# Antibody Fv replacements against a DUF5659 domain-containing protein

The target was a DUF5659 domain-containing protein from Dadabacteria bacterium.

Target sequence: MHVETQDMWLTAFLTLNGLELHQLKDYGPRKLFVFKDDETFQRLKRNYYFNEGSVDPLELKNKIRELKSITVN

Starting Fv, numbered sequentially along each chain: VH: QVQLQQSGAELVKPGASVKLSCKASGYTSTNRWFQWVKQRPGQGLEWIGEILQVFKIANYNQKFKGKATLTVDTSSSTAYMQLSSLTSEDSAVYYCANKHQNPEYWGQGTTLTVSS VL: DVVMTQTPLSLPVSLGDQASISCRSSQSLQYSDGESPLHWYLQKPGQSPKLLIYKASNLYSGVPDRFSGSGSGTDFTLKISRVEAEDLGVYFCSQRYSSPMTFGGGTKLEIK

Structure prediction before any mutation:
Amino acid sequence: MHVETQDMWLTAFLTLNGLELHQLKDYGPRKLFVFKDDETFQRLKRNYYFNEGSVDPLELKNKIRELKSITVN
Amino acid sequence: QVQLQQSGAELVKPGASVKLSCKASGYTSTNRWFQWVKQRPGQGLEWIGEILQVFKIANYNQKFKGKATLTVDTSSSTAYMQLSSLTSEDSAVYYCANKHQNPEYWGQGTTLTVSS
Amino acid sequence: DVVMTQTPLSLPVSLGDQASISCRSSQSLQYSDGESPLHWYLQKPGQSPKLLIYKASNLYSGVPDRFSGSGSGTDFTLKISRVEAEDLGVYFCSQRYSSPMTFGGGTKLEIK
Repeated sequence: MHVETQDMWLTAFLTLNGLELHQLKDYGPRKLFVFKDDETFQRLKRNYYFNEGSVDPLELKNKIRELKSITVN
Repeated sequence: QVQLQQSGAELVKPGASVKLSCKASGYTSTNRWFQWVKQRPGQGLEWIGEILQVFKIANYNQKFKGKATLTVDTSSSTAYMQLSSLTSEDSAVYYCANKHQNPEYWGQGTTLTVSS
Repeated sequence: DVVMTQTPLSLPVSLGDQASISCRSSQSLQYSDGESPLHWYLQKPGQSPKLLIYKASNLYSGVPDRFSGSGSGTDFTLKISRVEAEDLGVYFCSQRYSSPMTFGGGTKLEIK
């Protein structure tokens, strides 16, 4: 089972917290982020939306720049 | 200066496989896509697919699924393309290119000749 | 697949002439952000392709300003204001709006 998302901020949080990006799928002029829908994904996603996670600000900034770079076709 | 150095020309028999390489130098970023492009005389350019160095994620032109397999060695910044079950239709010059946002750099090309 | 149609196939010129090359896509390359992932390349004899213009109108670093690109939607044009000997070769357009990436058939710019 997989989850597809365009949410760059969620993806940055997930990957900075150790979740592996499964695939980048073409969606018109951009790519979608694809994650395996497992217990770790669901727990981190919940932490993200309930403000119960944290990230280093500089790492977040750098991760967002990386994700923007790799998703533009 | 970003440079892409491709492996040398190959002469192979039908039915065999070949693995072509593309080594990037002159940058340290791993958030780049290596592109692979086929050029046959008189047939223009065909996109084979791409592989993202940082995550080793590949996307393929459907036409080349089953023919081409893309891999990358992040530590050496070298991309590879294996072509399987070779036929004369696979004889071409194969280019790699490296994409970072908009700017691209191209390798010199590798000539593959499939001959009995 | 998006089909990219270039015209002309061959463009004989004298040095110093203006040259114009057309590229038409089988579907619009216009996205909501107003940019088109339409790129132009030059392949000189015996060389690999080199990027000239990206996103329809942006000159790649080091490309002379006698090159310009224009167009939107389905119709795009590359212009060379004064052709020099180093400009000879085959020009390709490409799109990456829709996967797979596709190329035009090429336009050979040559001395008449």

All structures and binding changes described here were computational predictions, not laboratory measurements.

## Round 1: light-chain Tyr31→Gly

Replacing light-chain Tyr31 with glycine was predicted to destabilize the complex greatly, and the parent sequence was kept. In CDR-L1, the tyrosine had rested against Pro29 in a target loop, whereas the variant could not be placed reliably on the target. Aromatic rings pair well with proline, and glycine probably left that surface uncovered while loosening the CDR.

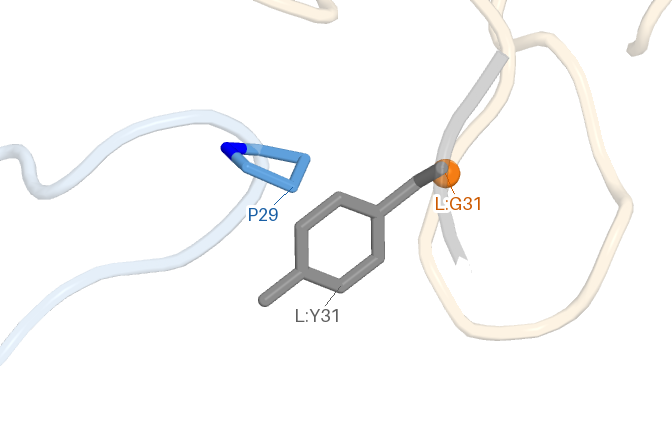
Light-chain Tyr31→Gly near target Pro29, with the variant overlaid on the parent pose (old side chain gray, new residue orange, target blue). Each close-up shows one of several predicted models, with close polar atoms joined by dashes; the discussion ignores those that don't recur across predictions.

## Round 2: heavy-chain Ala58→Val

Valine at heavy-chain position 58 was predicted to destabilize the complex and was not adopted. The CDR-H2 alanine had only grazed target Gln23, and the variant's binding mode was uncertain. So marginal a contact did not explain the loss.

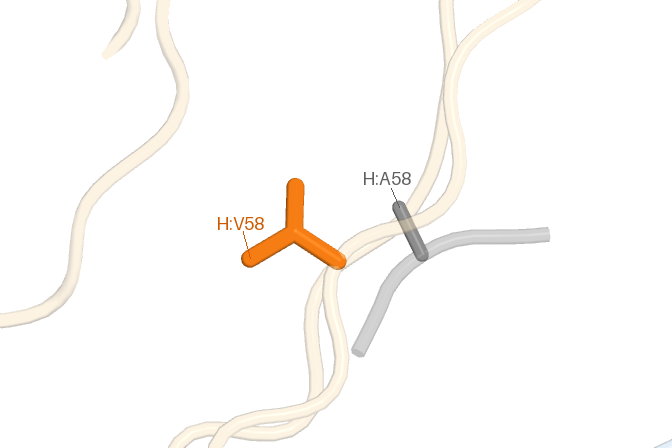
Heavy-chain Ala58→Val, with no target residue near enough to be drawn.

## Round 3: light-chain Tyr31→Lys

A large destabilization was predicted for light-chain Tyr31→Lys, leaving the parent sequence unchanged. The packing of tyrosine on target Pro29 again gave way to an unreliable pose. Since a long, charged side chain fared poorly just as glycine had, the site appeared to favor a broad, flat ring against the proline.

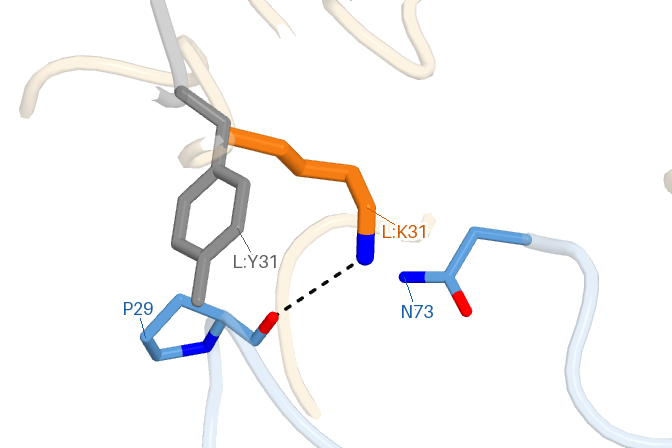
Light-chain Tyr31→Lys with target Pro29 and Asn73.

## Round 4: light-chain Arg96→Lys

Light-chain Arg96→Lys was predicted to destabilize the complex severely and was discarded. This CDR-L3 arginine had formed a salt bridge with target Asp26 while lying near the like-charged target Lys31. No dependable pose emerged with lysine. Positive charge alone was evidently insufficient, and side-chain shape or hydrogen-bond geometry may have mattered more.

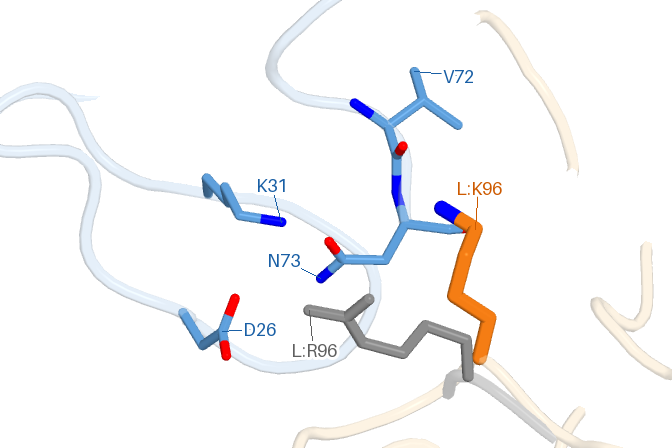
Light-chain Arg96→Lys, overlaid on the parent pose, with target Asp26, Lys31, Val72 and Asn73.

## Round 5: light-chain Tyr97→Ala

Light-chain Tyr97→Ala was predicted to stabilize the complex, and the variant became the parent sequence. The CDR-L3 tyrosine had made little contact with target Gly28, whereas alanine formed a backbone-to-backbone hydrogen bond with it. Light-chain Pro37 also gained packing against target Pro29. Removing the bulky ring probably let the target loop approach closely enough for the main chains to pair.

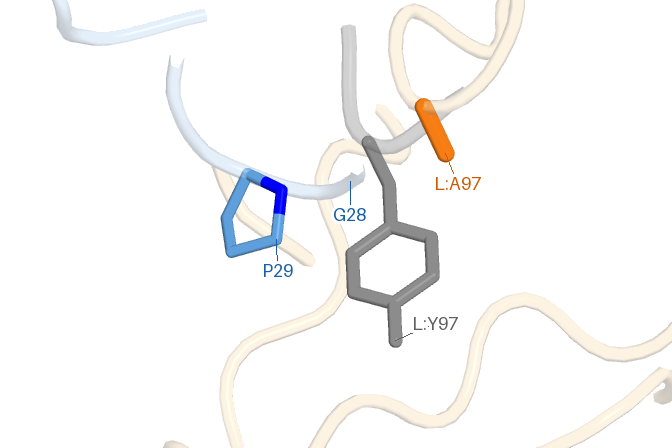
Light-chain Tyr97→Ala with target Gly28 and Pro29.

## Round 6: light-chain Ser99→Phe

With phenylalanine in place of light-chain Ser99, the complex was predicted to be far less stable, so serine stayed. The CDR-L3 serine had sat against target Asp26, and the variant had no well-defined pose. A large hydrophobic ring may have crowded the carboxylate and shielded it from water.

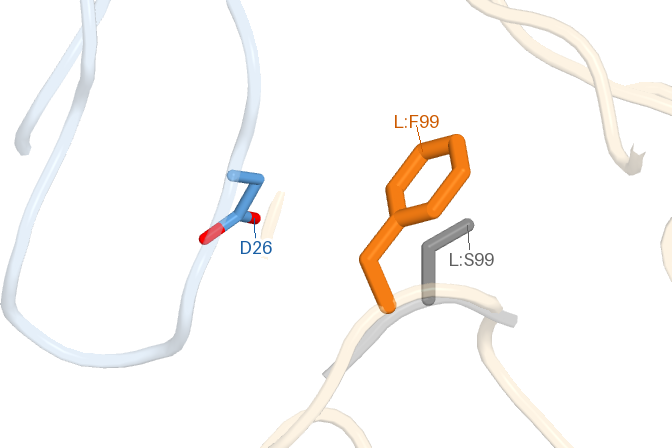
Light-chain Ser99→Phe with target Asp26.

## Round 7: heavy-chain Ile57→Ala

Shortening heavy-chain Ile57 to alanine was predicted to destabilize the complex markedly, and the replacement was dropped. Isoleucine in CDR-H2 had packed against target Leu21 and Gln23, but alanine kept no consistent contact. The backbone hydrogen bond that heavy-chain Ala58 made to target Gln23 in this parent also disappeared. The isoleucine thus seemed both to bury nonpolar surface and to hold its neighbor against the target strand.

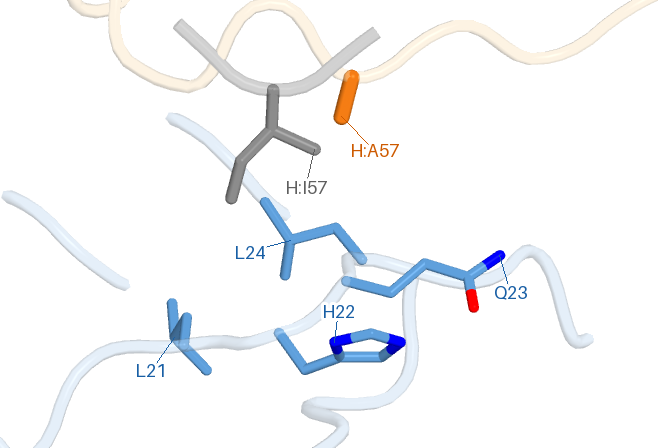
Heavy-chain Ile57→Ala with target Leu21, His22, Gln23 and Leu24.

## Round 8: heavy-chain Gln101→Glu

Stabilization of the complex was predicted for heavy-chain Gln101→Glu, which was carried forward. The CDR-H3 glutamine had packed on target Val72, whereas glutamate only brushed target Ser69, Val72 and Asn73. These lighter contacts did not account for the gain, although a negative charge might have suited the target's lysine- and arginine-containing C-terminal region.

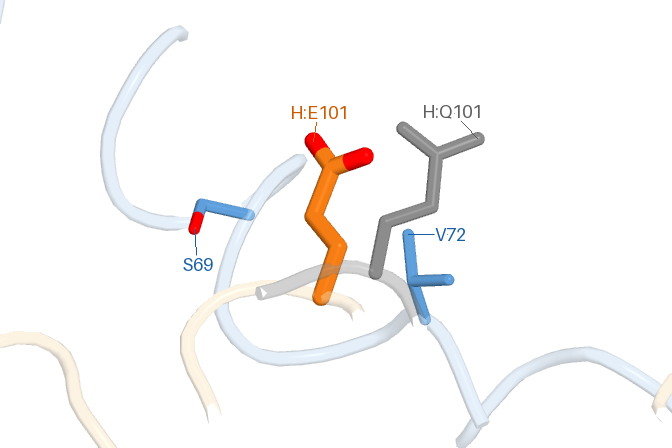
Heavy-chain Gln101→Glu with target Ser69 and Val72.

## Round 9: light-chain Lys55→Leu

Light-chain Lys55→Leu was predicted to destabilize the complex substantially and was not retained. The CDR-L2 lysine had lain at the edge of the interface, in faint contact with target Val72, and the leucine variant could not be positioned with certainty. The contacts offered no explanation for an effect of this size.

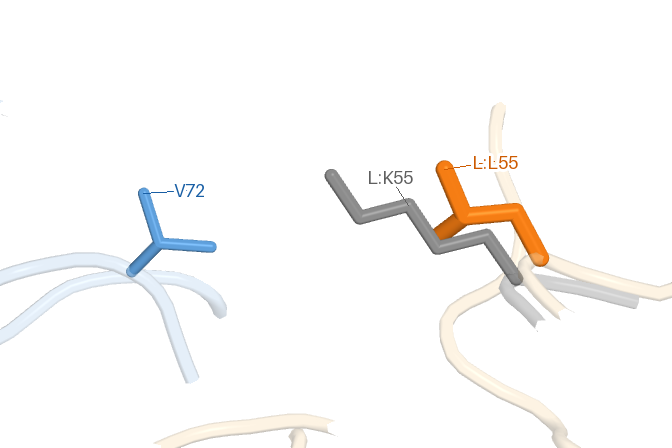
Light-chain Lys55→Leu, overlaid on the parent pose, with target Val72.

## Round 10: heavy-chain Leu52→Phe

Enlarging heavy-chain Leu52 to phenylalanine was predicted to destabilize the complex strongly, so the parent sequence stood. Leucine in CDR-H2 had packed against Ile70 on the target helix, while phenylalanine yielded no trustworthy pose. Both side chains are hydrophobic, suggesting that the larger, more rigid ring did not fit the available space.

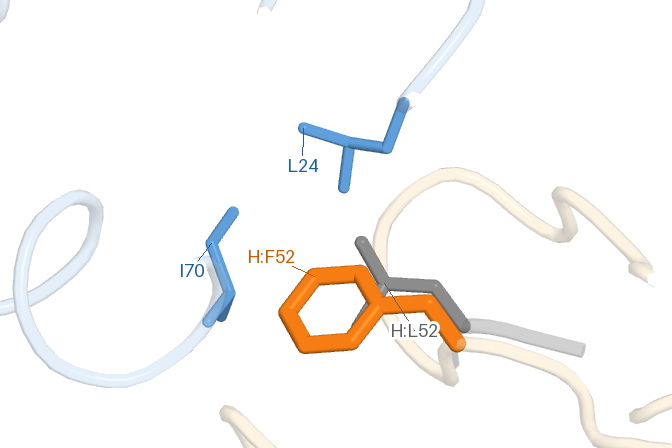
Heavy-chain Leu52→Phe with target Leu24 and Ile70.

## Round 11: heavy-chain Phe55→Tyr

Heavy-chain Phe55→Tyr was predicted to stabilize the complex and entered the parent sequence. Tyrosine preserved this CDR-H2 position's packing on target Leu21 and Ile70, added packing on target Glu66, and formed hydrogen bonds to target Lys63 and Glu66. Its hydroxyl, which can both donate and accept, appeared well suited to a site where a hydrophobic patch bordered charged helix residues.

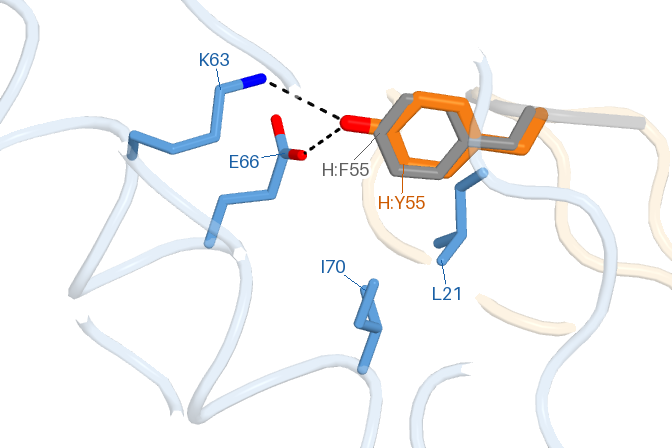
Heavy-chain Phe55→Tyr with target Leu21, Lys63, Glu66 and Ile70.

## Round 12: heavy-chain Pro103→Asp

The complex was predicted to gain stability from heavy-chain Pro103→Asp, and this variant became the parent sequence. Neither residue at this CDR-H3 position touched the target consistently. Elsewhere, heavy-chain Asn31 gained packing on target Glu66 and Ile70, heavy-chain Asn59 gained a hydrogen bond to target Gln23, and heavy-chain Lys99 lost its packing on target Asn73. The benefit was therefore probably indirect, perhaps because releasing the proline's backbone constraint allowed the Fv to settle differently.

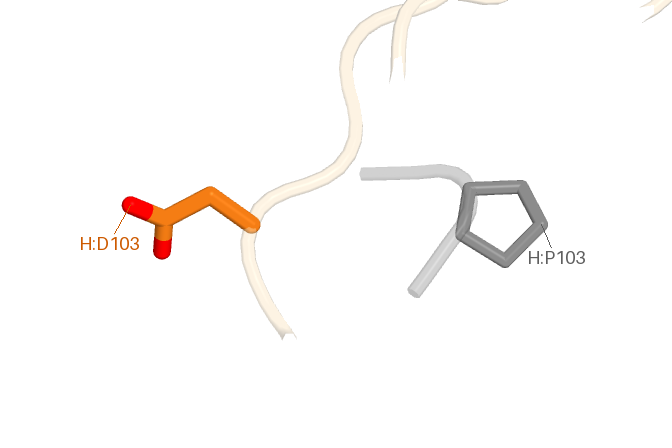
Heavy-chain Pro103→Asp, with the old binder overlaid on the new pose and no target residue near enough to be drawn.

## Round 13: heavy-chain Ala58→Thr

Heavy-chain Ala58→Thr was predicted to leave stability essentially unchanged, and alanine was kept. The backbone hydrogen bond to target Gln23 persisted. Heavy-chain Ile57 gained packing on target Leu24 while heavy-chain Asn59 lost its hydrogen bond to target Gln23, changes that may have offset each other. Threonine resembles valine in shape, so branching alone was unlikely to explain round 2; its polarity or the changed parent could have made the difference.

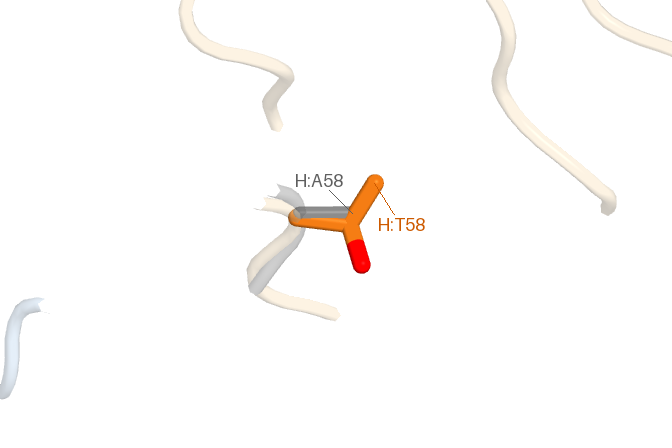
Heavy-chain Ala58→Thr, with no target residue within drawing range.

## Round 14: light-chain Gly34→Ala

No appreciable change in stability was predicted for light-chain Gly34→Ala, which was not carried forward. The added methyl group in CDR-L1 turned a glancing contact with target Pro29 into packing. Because light-chain Tyr31 and Pro37 already lay against that proline, further coverage may have had little to add.

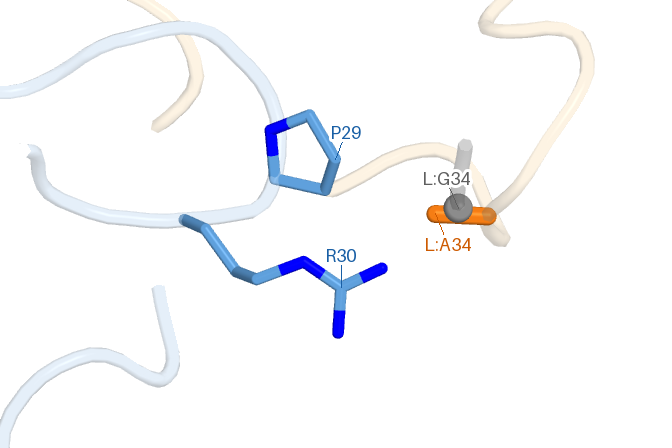
Light-chain Gly34→Ala with target Pro29 and Arg30.

## Round 15: light-chain Arg96→Asn

Asparagine at light-chain position 96 was predicted neither to stabilize nor to destabilize the complex noticeably, and arginine remained. Asparagine kept the packing and backbone hydrogen bond that arginine made with target Asn73 in this parent. The salt bridge to target Asp26 was lost, as were the like-charge pairing with target Lys31 and the hydrogen bond from heavy-chain Asn59 to target Gln23.

The salt bridge was thus dispensable here, possibly because attraction and repulsion had roughly canceled. Lysine in round 4 may have kept the repulsion without a well-placed bridge, although it was tested in an earlier parent.

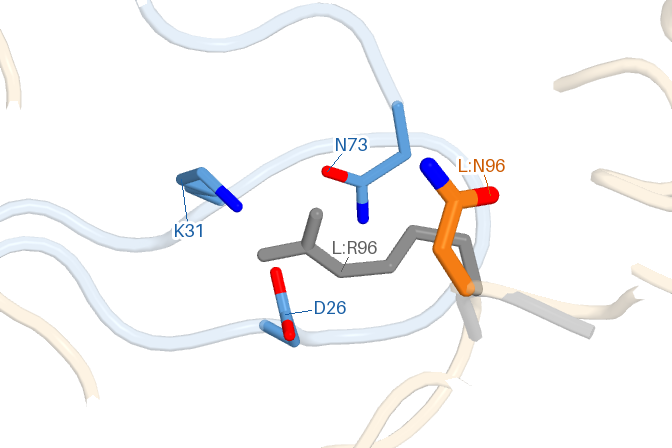
Light-chain Arg96→Asn with target Asp26, Lys31 and Asn73.

## Final design

The best design combined light-chain Tyr97→Ala with heavy-chain Gln101→Glu, Phe55→Tyr and Pro103→Asp. It was predicted to form a much more stable complex than the starting Fv, with a confidently modelled interface.

Final sequence: VH: QVQLQQSGAELVKPGASVKLSCKASGYTSTNRWFQWVKQRPGQGLEWIGEILQVYKIANYNQKFKGKATLTVDTSSSTAYMQLSSLTSEDSAVYYCANKHENDEYWGQGTTLTVSS VL: DVVMTQTPLSLPVSLGDQASISCRSSQSLQYSDGESPLHWYLQKPGQSPKLLIYKASNLYSGVPDRFSGSGSGTDFTLKISRVEAEDLGVYFCSQRASSPMTFGGGTKLEIK

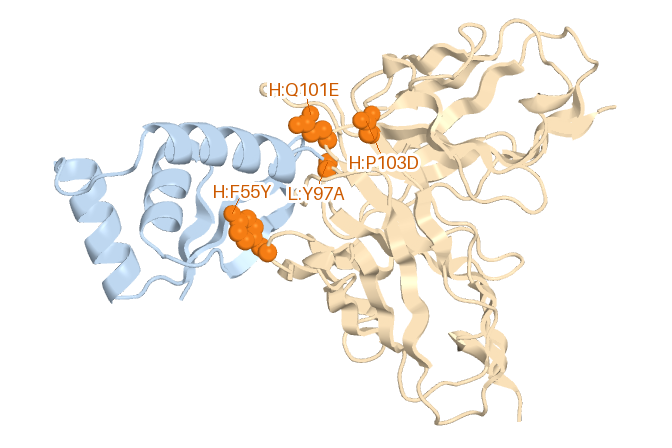
The final complex, with the target in pale blue, the binder in pale orange and side chains that differ from the start as orange spheres.

## What the predictions favored for this target

On the target patch formed by Leu21, Leu24 and Ile70, the predictions favored closely fitted hydrophobic side chains: heavy-chain Leu52, Ile57 and Tyr55, the last also hydrogen bonding to target Lys63 and Glu66. Heavy-chain Trp33 packed on target Leu24 and Lys31, and heavy-chain Glu50 formed a salt bridge with that lysine, but neither was varied. In CDR-H3, acidic residues were preferred at heavy-chain position 101, which finally hydrogen bonded to target Ser69, and at position 103, which made no steady contact.

Around the target's Asp26–Pro29 segment, the predictions favored an aromatic ring at light-chain position 31, a small residue at 97 that allowed backbone pairing with target Gly28, and a small polar residue at 99. Light-chain position 96 accepted arginine or asparagine.

The predictions argued against trimming heavy-chain Ile57, removing the ring of light-chain Tyr31, and placing phenylalanine at heavy-chain position 52 or light-chain position 99. Lysine at light-chain position 96, leucine at light-chain position 55 and valine at heavy-chain position 58 were also disfavored, so neither a conservative replacement nor a peripheral site could be assumed harmless.